The starting design was a nanobody (VHH) modelled against a Roadblock/LAMTOR2 domain-containing protein from Acidobacteriota.

Target sequence: MFKETLQAILERTDGSTGAMIMGTDGIAVEKLFTPEANDANLDVAAAEFTSLLRSARRTGEDIGLGGLKEMVVSTEGATVIMRLLSHEYFMVLAMRPEGNYGRGRFELRKAELQLSKEFVL

Starting design: EVQLVESGGGLVQAGGSLRLFCAASGFTVSDAVMAWLRQAPGKRREWVALIWPGGHTRYAKSVKDRFTISRDNAKNTVSLQMNSLKPEDTAIYFCAKLNFNDFSQPDSWGQGTQVTVSS

Predicted structure:
Amino acid sequence: MFKETLQAILERTDGSTGAMIMGTDGIAVEKLFTPEANDANLDVAAAEFTSLLRSARRTGEDIGLGGLKEMVVSTEGATVIMRLLSHEYFMVLAMRPEGNYGRGRFELRKAELQLSKEFVL
Amino acid sequence: EVQLVESGGGLVQAGGSLRLFCAASGFTVSDAVMAWLRQAPGKRREWVALIWPGGHTRYAKSVKDRFTISRDNAKNTVSLQMNSLKPEDTAIYFCAKLNFNDFSQPDSWGQGTQVTVSS
Repeated sequence: MFKETLQAILERTDGSTGAMIMGTDGIAVEKLFTPEANDANLDVAAAEFTSLLRSARRTGEDIGLGGLKEMVVSTEGATVIMRLLSHEYFMVLAMRPEGNYGRGRFELRKAELQLSKEFVL
Repeated sequence: EVQLVESGGGLVQAGGSLRLFCAASGFTVSDAVMAWLRQAPGKRREWVALIWPGGHTRYAKSVKDRFTISRDNAKNTVSLQMNSLKPEDTAIYFCAKLNFNDFSQPDSWGQGTQVTVSS
């Protein structure tokens, strides 16, 4: 279940505020937020993150770097880690800027490996 | 049926301590995200502390380092130890089983227990 996977990421990542599984079409498959999350406009944020991810994927392919695996956006107000699950889906993890970024990356990689087992026939 | 019953509230002087208890039935507390919420007169209900199924905890900034949430799985209870109490901690405190998709409407909560901190 996607919800249990997102819950584990949030529990284990200090400073995390929200986690999502997104389609590359910009539609959320699953999302969870902690009480620390601001009531931000999450639909707008989701669309913008998807656009950034598609742009980064296109750029890497165009210049010969291969397929995108992960991107990080660090701002004064938040850190956002995005990790591809497949060509069609990616994960988003948002945290406070002082959040445990290294743990967040680790937990997303762990979740990717777990989820790809569930989708392999 | 899910039931949550809070106890341990009362009147305490500023700087004092109280321990709240929450008895849960109809579900296993270690399978849920459990929280303490509070509502002061004329204020919106706010979260105070939570404990995840794996045992990790989170605290609102206003209570961090003063309050401790804990869980006794054998008794199916959740507790809130409140130290260094301030007048602004005066509120009705609720034990809640959280719904992560909508924190403004937890899945279940109790009747609440009054905590009053005098100066």

All structures and effects on binding described here were computed, not measured. Numbering is sequential along each chain and follows no antibody scheme.

The binder's CDR2 lay against a target helix and the loop following it. Binder W52 rested on target Q7, L10, E11 and T34, while binder H56 and the backbones of G54 and G55 hydrogen-bonded to target E11. Binder R58 bonded to the target backbone at L10, T13 and S16 and to the S16 side chain, and formed a salt bridge with target E36. Framework W47 met target P35 and E36, with binder L50 also touching P35. In CDR3, F100 contacted target Q7 and L32, and F103 covered target F33, T34 and P35.

## Candidate 1: W52E and F100H

Two aromatic binder residues were replaced: W52E removed the indole lying on target Q7, L10, E11 and T34, and F100H altered the ring beside target Q7 and L32. The pair was predicted to be strongly deleterious, and no reliable complex emerged. Glutamate may have sacrificed packing while repelling target E11, although its effect was not isolated.

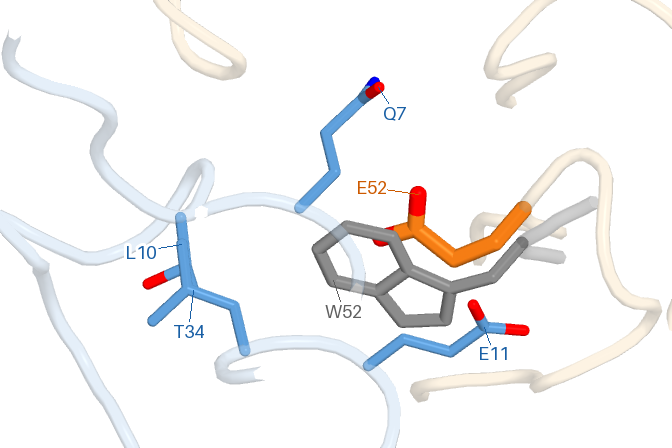
W52E is shown with target Q7, L10, E11 and T34, with the old side chain gray, the new one orange and target residues blue. Throughout, dashed lines are the polar contacts of just the one model drawn; the text follows the consensus of the predictions, so the two can differ.

## Candidate 2: G55L and R58N

G55L added bulk where the binder backbone bonded to target E11, and R58N shortened the side chain reaching target L10, T13, S16 and E36. The prediction was strongly deleterious. The binder could not be placed with confidence, plausibly because asparagine lacks the reach and charge of arginine, though leucine could also have disturbed the loop.

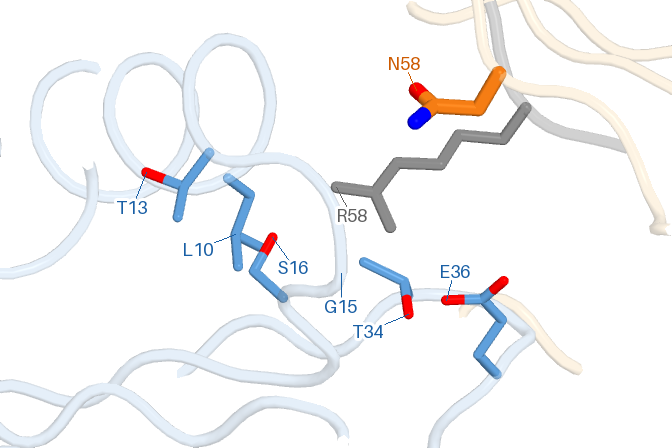
R58N is shown among target L10, T13, G15, S16, T34 and E36.

## Candidate 3: G54H and R58V

G54H replaced the other glycine bonded to target E11, while R58V removed the arginine linking the target's loop and E36. These changes too were predicted to be strongly deleterious, leaving the binding geometry uncertain. Valine cannot make side-chain hydrogen bonds, and histidine may fit poorly in a glycine-rich turn.

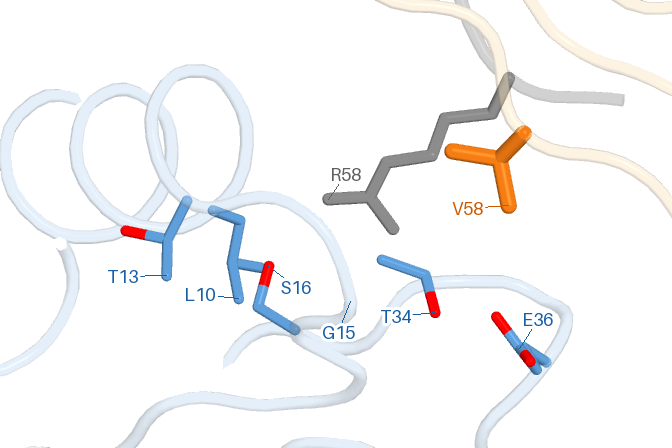
R58V appears with target L10, T13, G15, S16, T34 and E36.

## Candidate 4: F103Y

F103Y added a hydroxyl to the binder ring covering target F33, T34 and P35. It was predicted to be beneficial and was carried forward. The tyrosine hydrogen-bonded to target Q7 and lay against Q7, L32 and P35, while binder F100 gained contact with target E4. Adding a polar bond while retaining a ring probably helped in this setting.

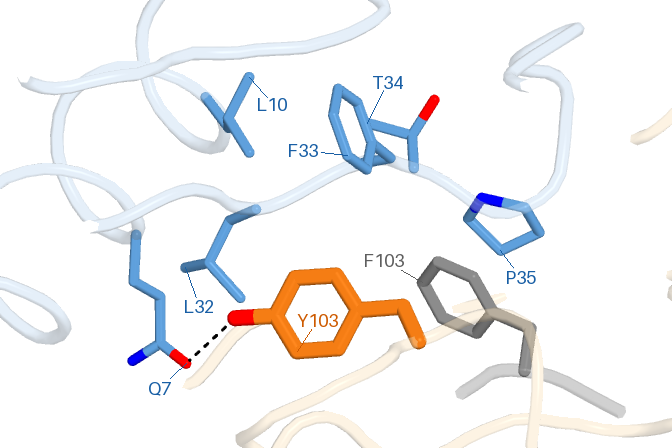
F103Y is shown beside target Q7, L10, L32, F33, T34 and P35.

## Candidate 5: G54N and N101T

In the F103Y design, G54N altered a backbone partner of target E11, and N101T replaced an asparagine hydrogen-bonded to target K3. A strongly deleterious effect was predicted, with no dependable placement of the binder. Position 54 may need glycine's flexibility, or branched threonine may have distorted CDR3.

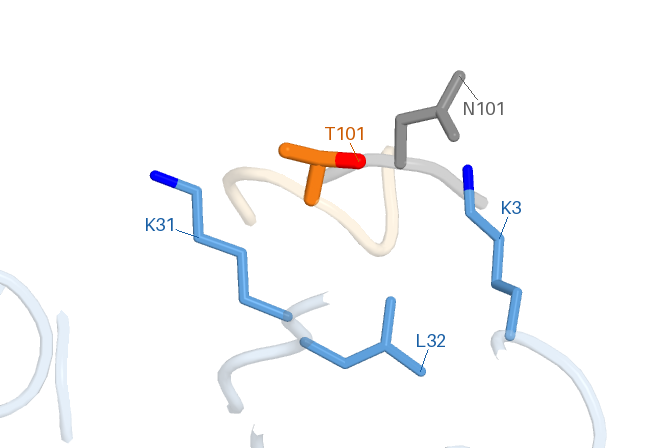
N101T is shown with target K3, K31 and L32.

## Candidate 6: Y103D

Y103D put a short acid in place of the tyrosine contacting target Q7, L32 and P35. Relative to the best design so far, it was predicted to be deleterious. Aspartate made no persistent target contact, and binder F100 shifted from target K3 and E4 to L32. A small charged group seemed ill suited to this largely nonpolar patch.

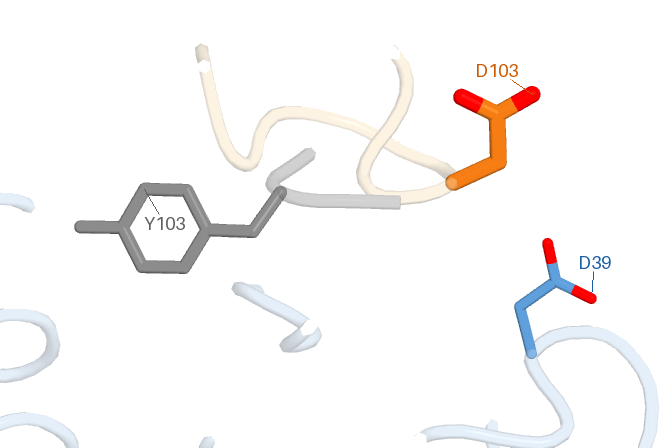
Y103D is shown with target D39, with the old binder laid onto the new pose.

## Candidate 7: W52K and Y103N

W52K replaced the ring on target Q7, L10, E11 and T34, and Y103N replaced the one on target Q7, L32 and P35. Together they were predicted to be strongly deleterious. Modelling gave no trustworthy arrangement, suggesting that any attraction between lysine and target E11 could not offset the loss of both packing surfaces.

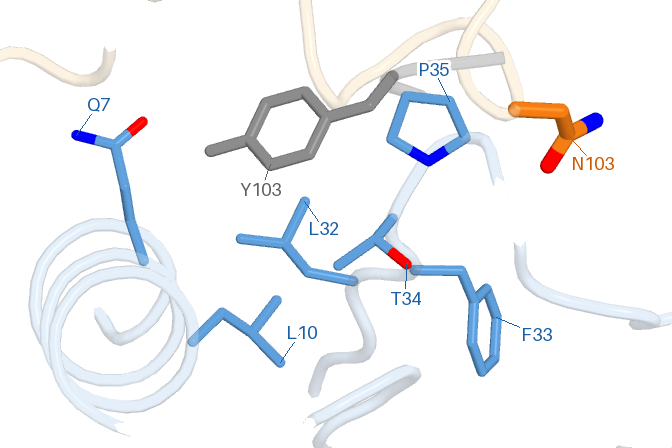
Y103N is shown with target Q7, L10, L32, F33, T34 and P35, with the variant laid onto the earlier design's pose.

## Candidate 8: L50W and G55R

L50W enlarged the binder residue touching target P35, and G55R placed a long cation at a backbone partner of target E11. The combination was predicted to be deleterious. Tryptophan reached target P35 and E36, and CDR3 gained contacts with target F33, T34 and P35, but binder R55 only grazed E11. Losing that backbone hydrogen bond may have outweighed the gains.

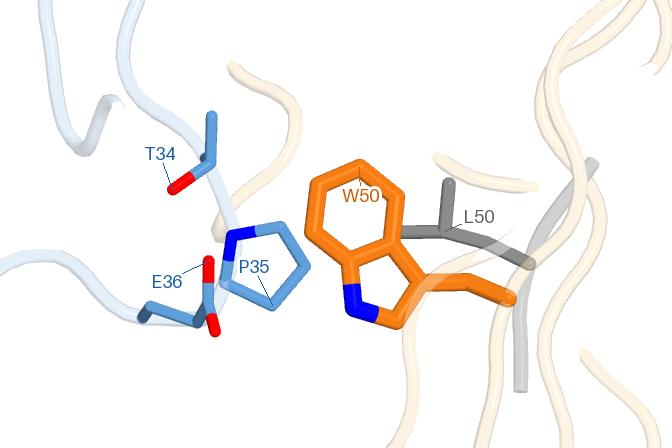
L50W appears beside target T34, P35 and E36.

## Candidate 9: F100P

F100P exchanged the binder ring now lying on target K3, E4 and Q7 for proline. Predicted to be beneficial, it joined F103Y in the best design so far. Proline only brushed target K3 and L32, but binder Y103 and S104 both gained backbone-to-backbone hydrogen bonds with target F33. Y103 also reached target L10 and lost its bond to Q7. Proline probably helped by shaping CDR3 to pair with the target strand.

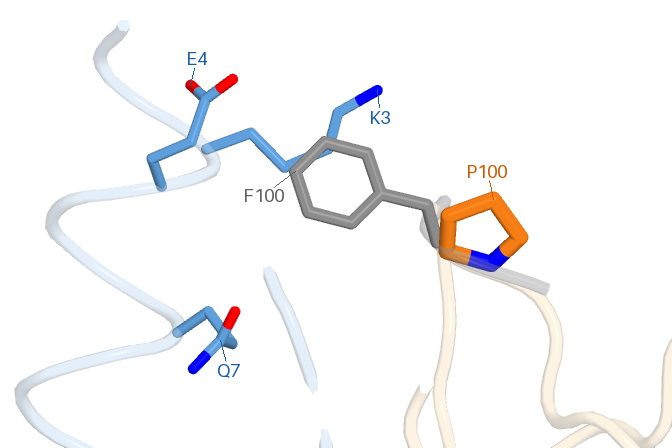
F100P is shown with target K3, E4 and Q7.

## Candidate 10: N101E and Y103F

N101E made the partner of target K3 acidic, and Y103F removed the hydroxyl from the ring on target Q7, L10, L32 and F33. The predicted effect was neutral, and neither change was kept. Phenylalanine preserved the backbone bond to F33. Glutamate formed a salt bridge with K3 but sat near target E30, so attraction and repulsion may have cancelled.

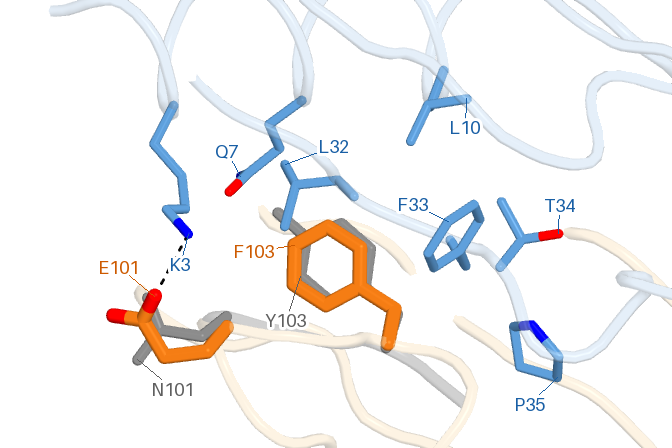
Y103F and N101E are shown with target K3, Q7, L10, L32, F33, T34 and P35.

## Candidate 11: N101W

N101W substituted a large ring for the amide bonded to target K3. The change was predicted to be deleterious. Tryptophan still touched K3 but made no hydrogen bond, and binder S104 lost its backbone bond to target F33. Although binder Y103 regained its bond to target Q7, the added bulk probably disturbed the strand pairing.

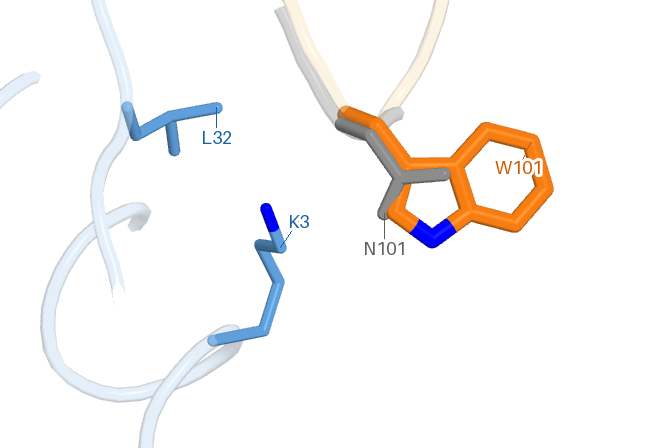
N101W appears with target K3 and L32.

## Candidate 12: P53N and H56V

P53N replaced a binder proline touching target Q7, and H56V replaced the histidine bonded to target E11. A deleterious effect was predicted. Asparagine made only marginal contact, and valine touched E11 without bonding. Binder G55 also lost its E11 bond, while binder R58 traded target S16 for E11 and D14. Either change could have unsettled the CDR2 network.

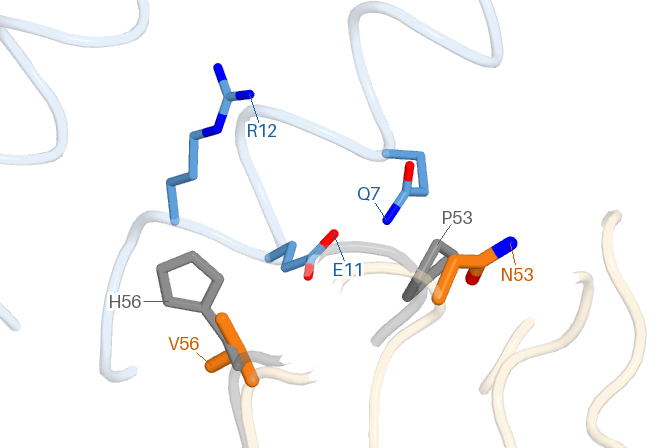
H56V and P53N are shown beside target Q7, E11 and R12.

## Candidate 13: Y103F

Y103F alone altered the ring contacting target Q7, L10, L32 and F33. It was predicted to be neutral, and tyrosine stayed. Most packing and the backbone bond to F33 persisted. With proline at binder position 100, the hydroxyl no longer bonded to Q7, which may explain why it had become dispensable.

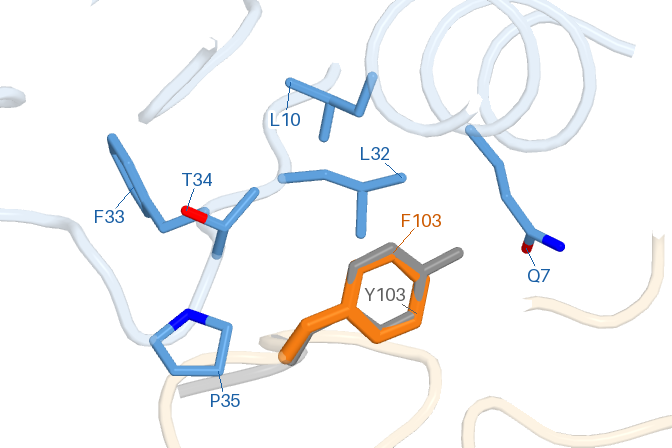
Y103F is shown among target Q7, L10, L32, F33, T34 and P35.

## Candidate 14: R58K and N101D

R58K exchanged the cation engaging target L10, T13, S16 and E36, while N101D acidified the partner of target K3. This candidate was predicted to be deleterious. Aspartate formed a salt bridge with K3, but lysine retained only the bonds to S16. Positive charge alone apparently could not replace arginine's broad array of hydrogen-bond donors, though the changes were not separated.

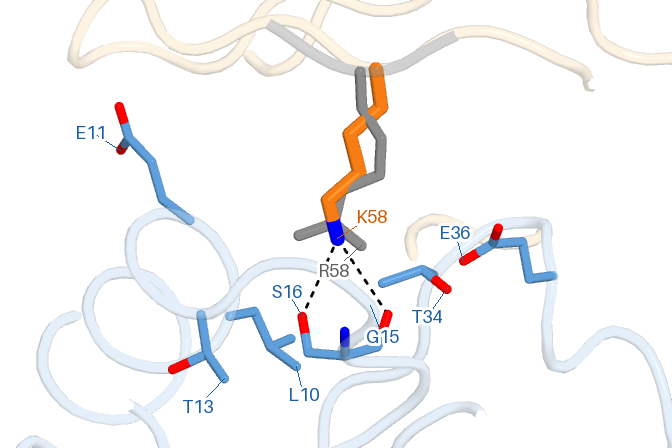
R58K appears with target L10, E11, T13, G15, S16, T34 and E36.

## Candidate 15: G55S

G55S added a small side chain where the binder backbone bonded to target E11. The prediction was neutral, and glycine was retained. The bond survived, suggesting that serine fitted without reshaping the turn.

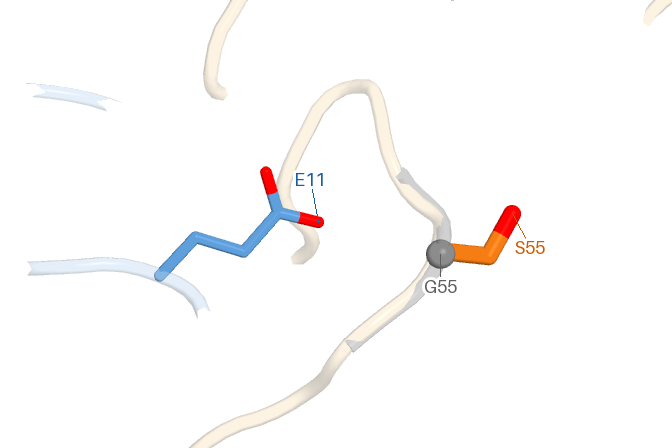
G55S is shown with target E11.

## Candidate 16: W52F and Y103L

W52F reduced the ring on target Q7, L10, E11 and T34, and Y103L made the residue on target Q7, L10, L32 and F33 aliphatic. The pair was predicted to be beneficial, and both changes were kept. Phenylalanine still lay on Q7 and E11, while leucine touched L32 and maintained the backbone bond to F33. The reduced contacts did not explain the gain, and neither change could be credited alone.

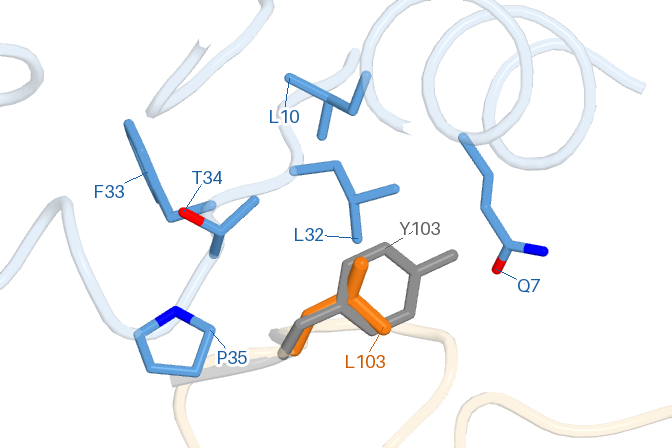
Y103L is shown beside target Q7, L10, L32, F33, T34 and P35.

## Candidate 17: F52A

F52A cut the binder side chain on target Q7 and E11 back to a methyl group. This single change was predicted to be strongly deleterious and was not kept. No convincing complex was obtained, suggesting that CDR2 needed a substantial packing surface against the helix.

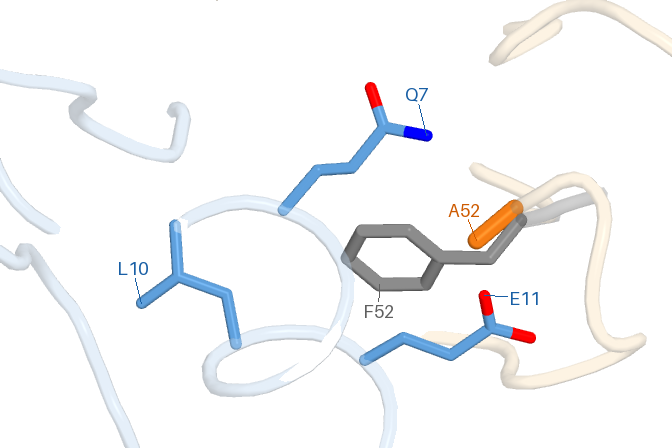
F52A is shown with target Q7, L10 and E11, with the variant laid onto the earlier design's pose.

## The overall best design

Candidate 16 was the best overall, differing from the start by W52F, F100P and F103L. Its interface was modelled with confidence, and its predicted binding was far better than that of the starting design.

Final design: EVQLVESGGGLVQAGGSLRLFCAASGFTVSDAVMAWLRQAPGKRREWVALIFPGGHTRYAKSVKDRFTISRDNAKNTVSLQMNSLKPEDTAIYFCAKLNPNDLSQPDSWGQGTQVTVSS

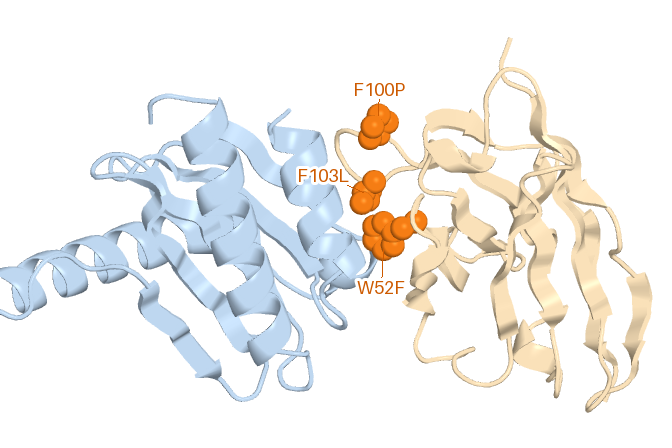
The whole final complex is shown with the target pale blue, the binder pale orange and the side chains that differ from the start as orange spheres.

Against the target helix and loop, the predictions favored an aromatic residue at binder position 52, with phenylalanine sufficient, a G54–G55–H56 turn around target E11, and arginine at 58. Serine was tolerated at 55, and binder W47 and L50 remained against target P35. In CDR3, they favored proline at 100, a polar partner for target K3 at 101, and a hydrophobic residue at 103, with the backbones of 103 and 104 paired to target F33.

The predictions argued against alanine at binder position 52, tryptophan at 101 and aspartate at 103. On the weaker evidence of paired changes, they also disfavored charge at 52, replacement of G54, H56 or R58, and bulky side chains at 55. Overall, they favored preserving the hydrogen-bond geometry of both binder loops over simply adding contact.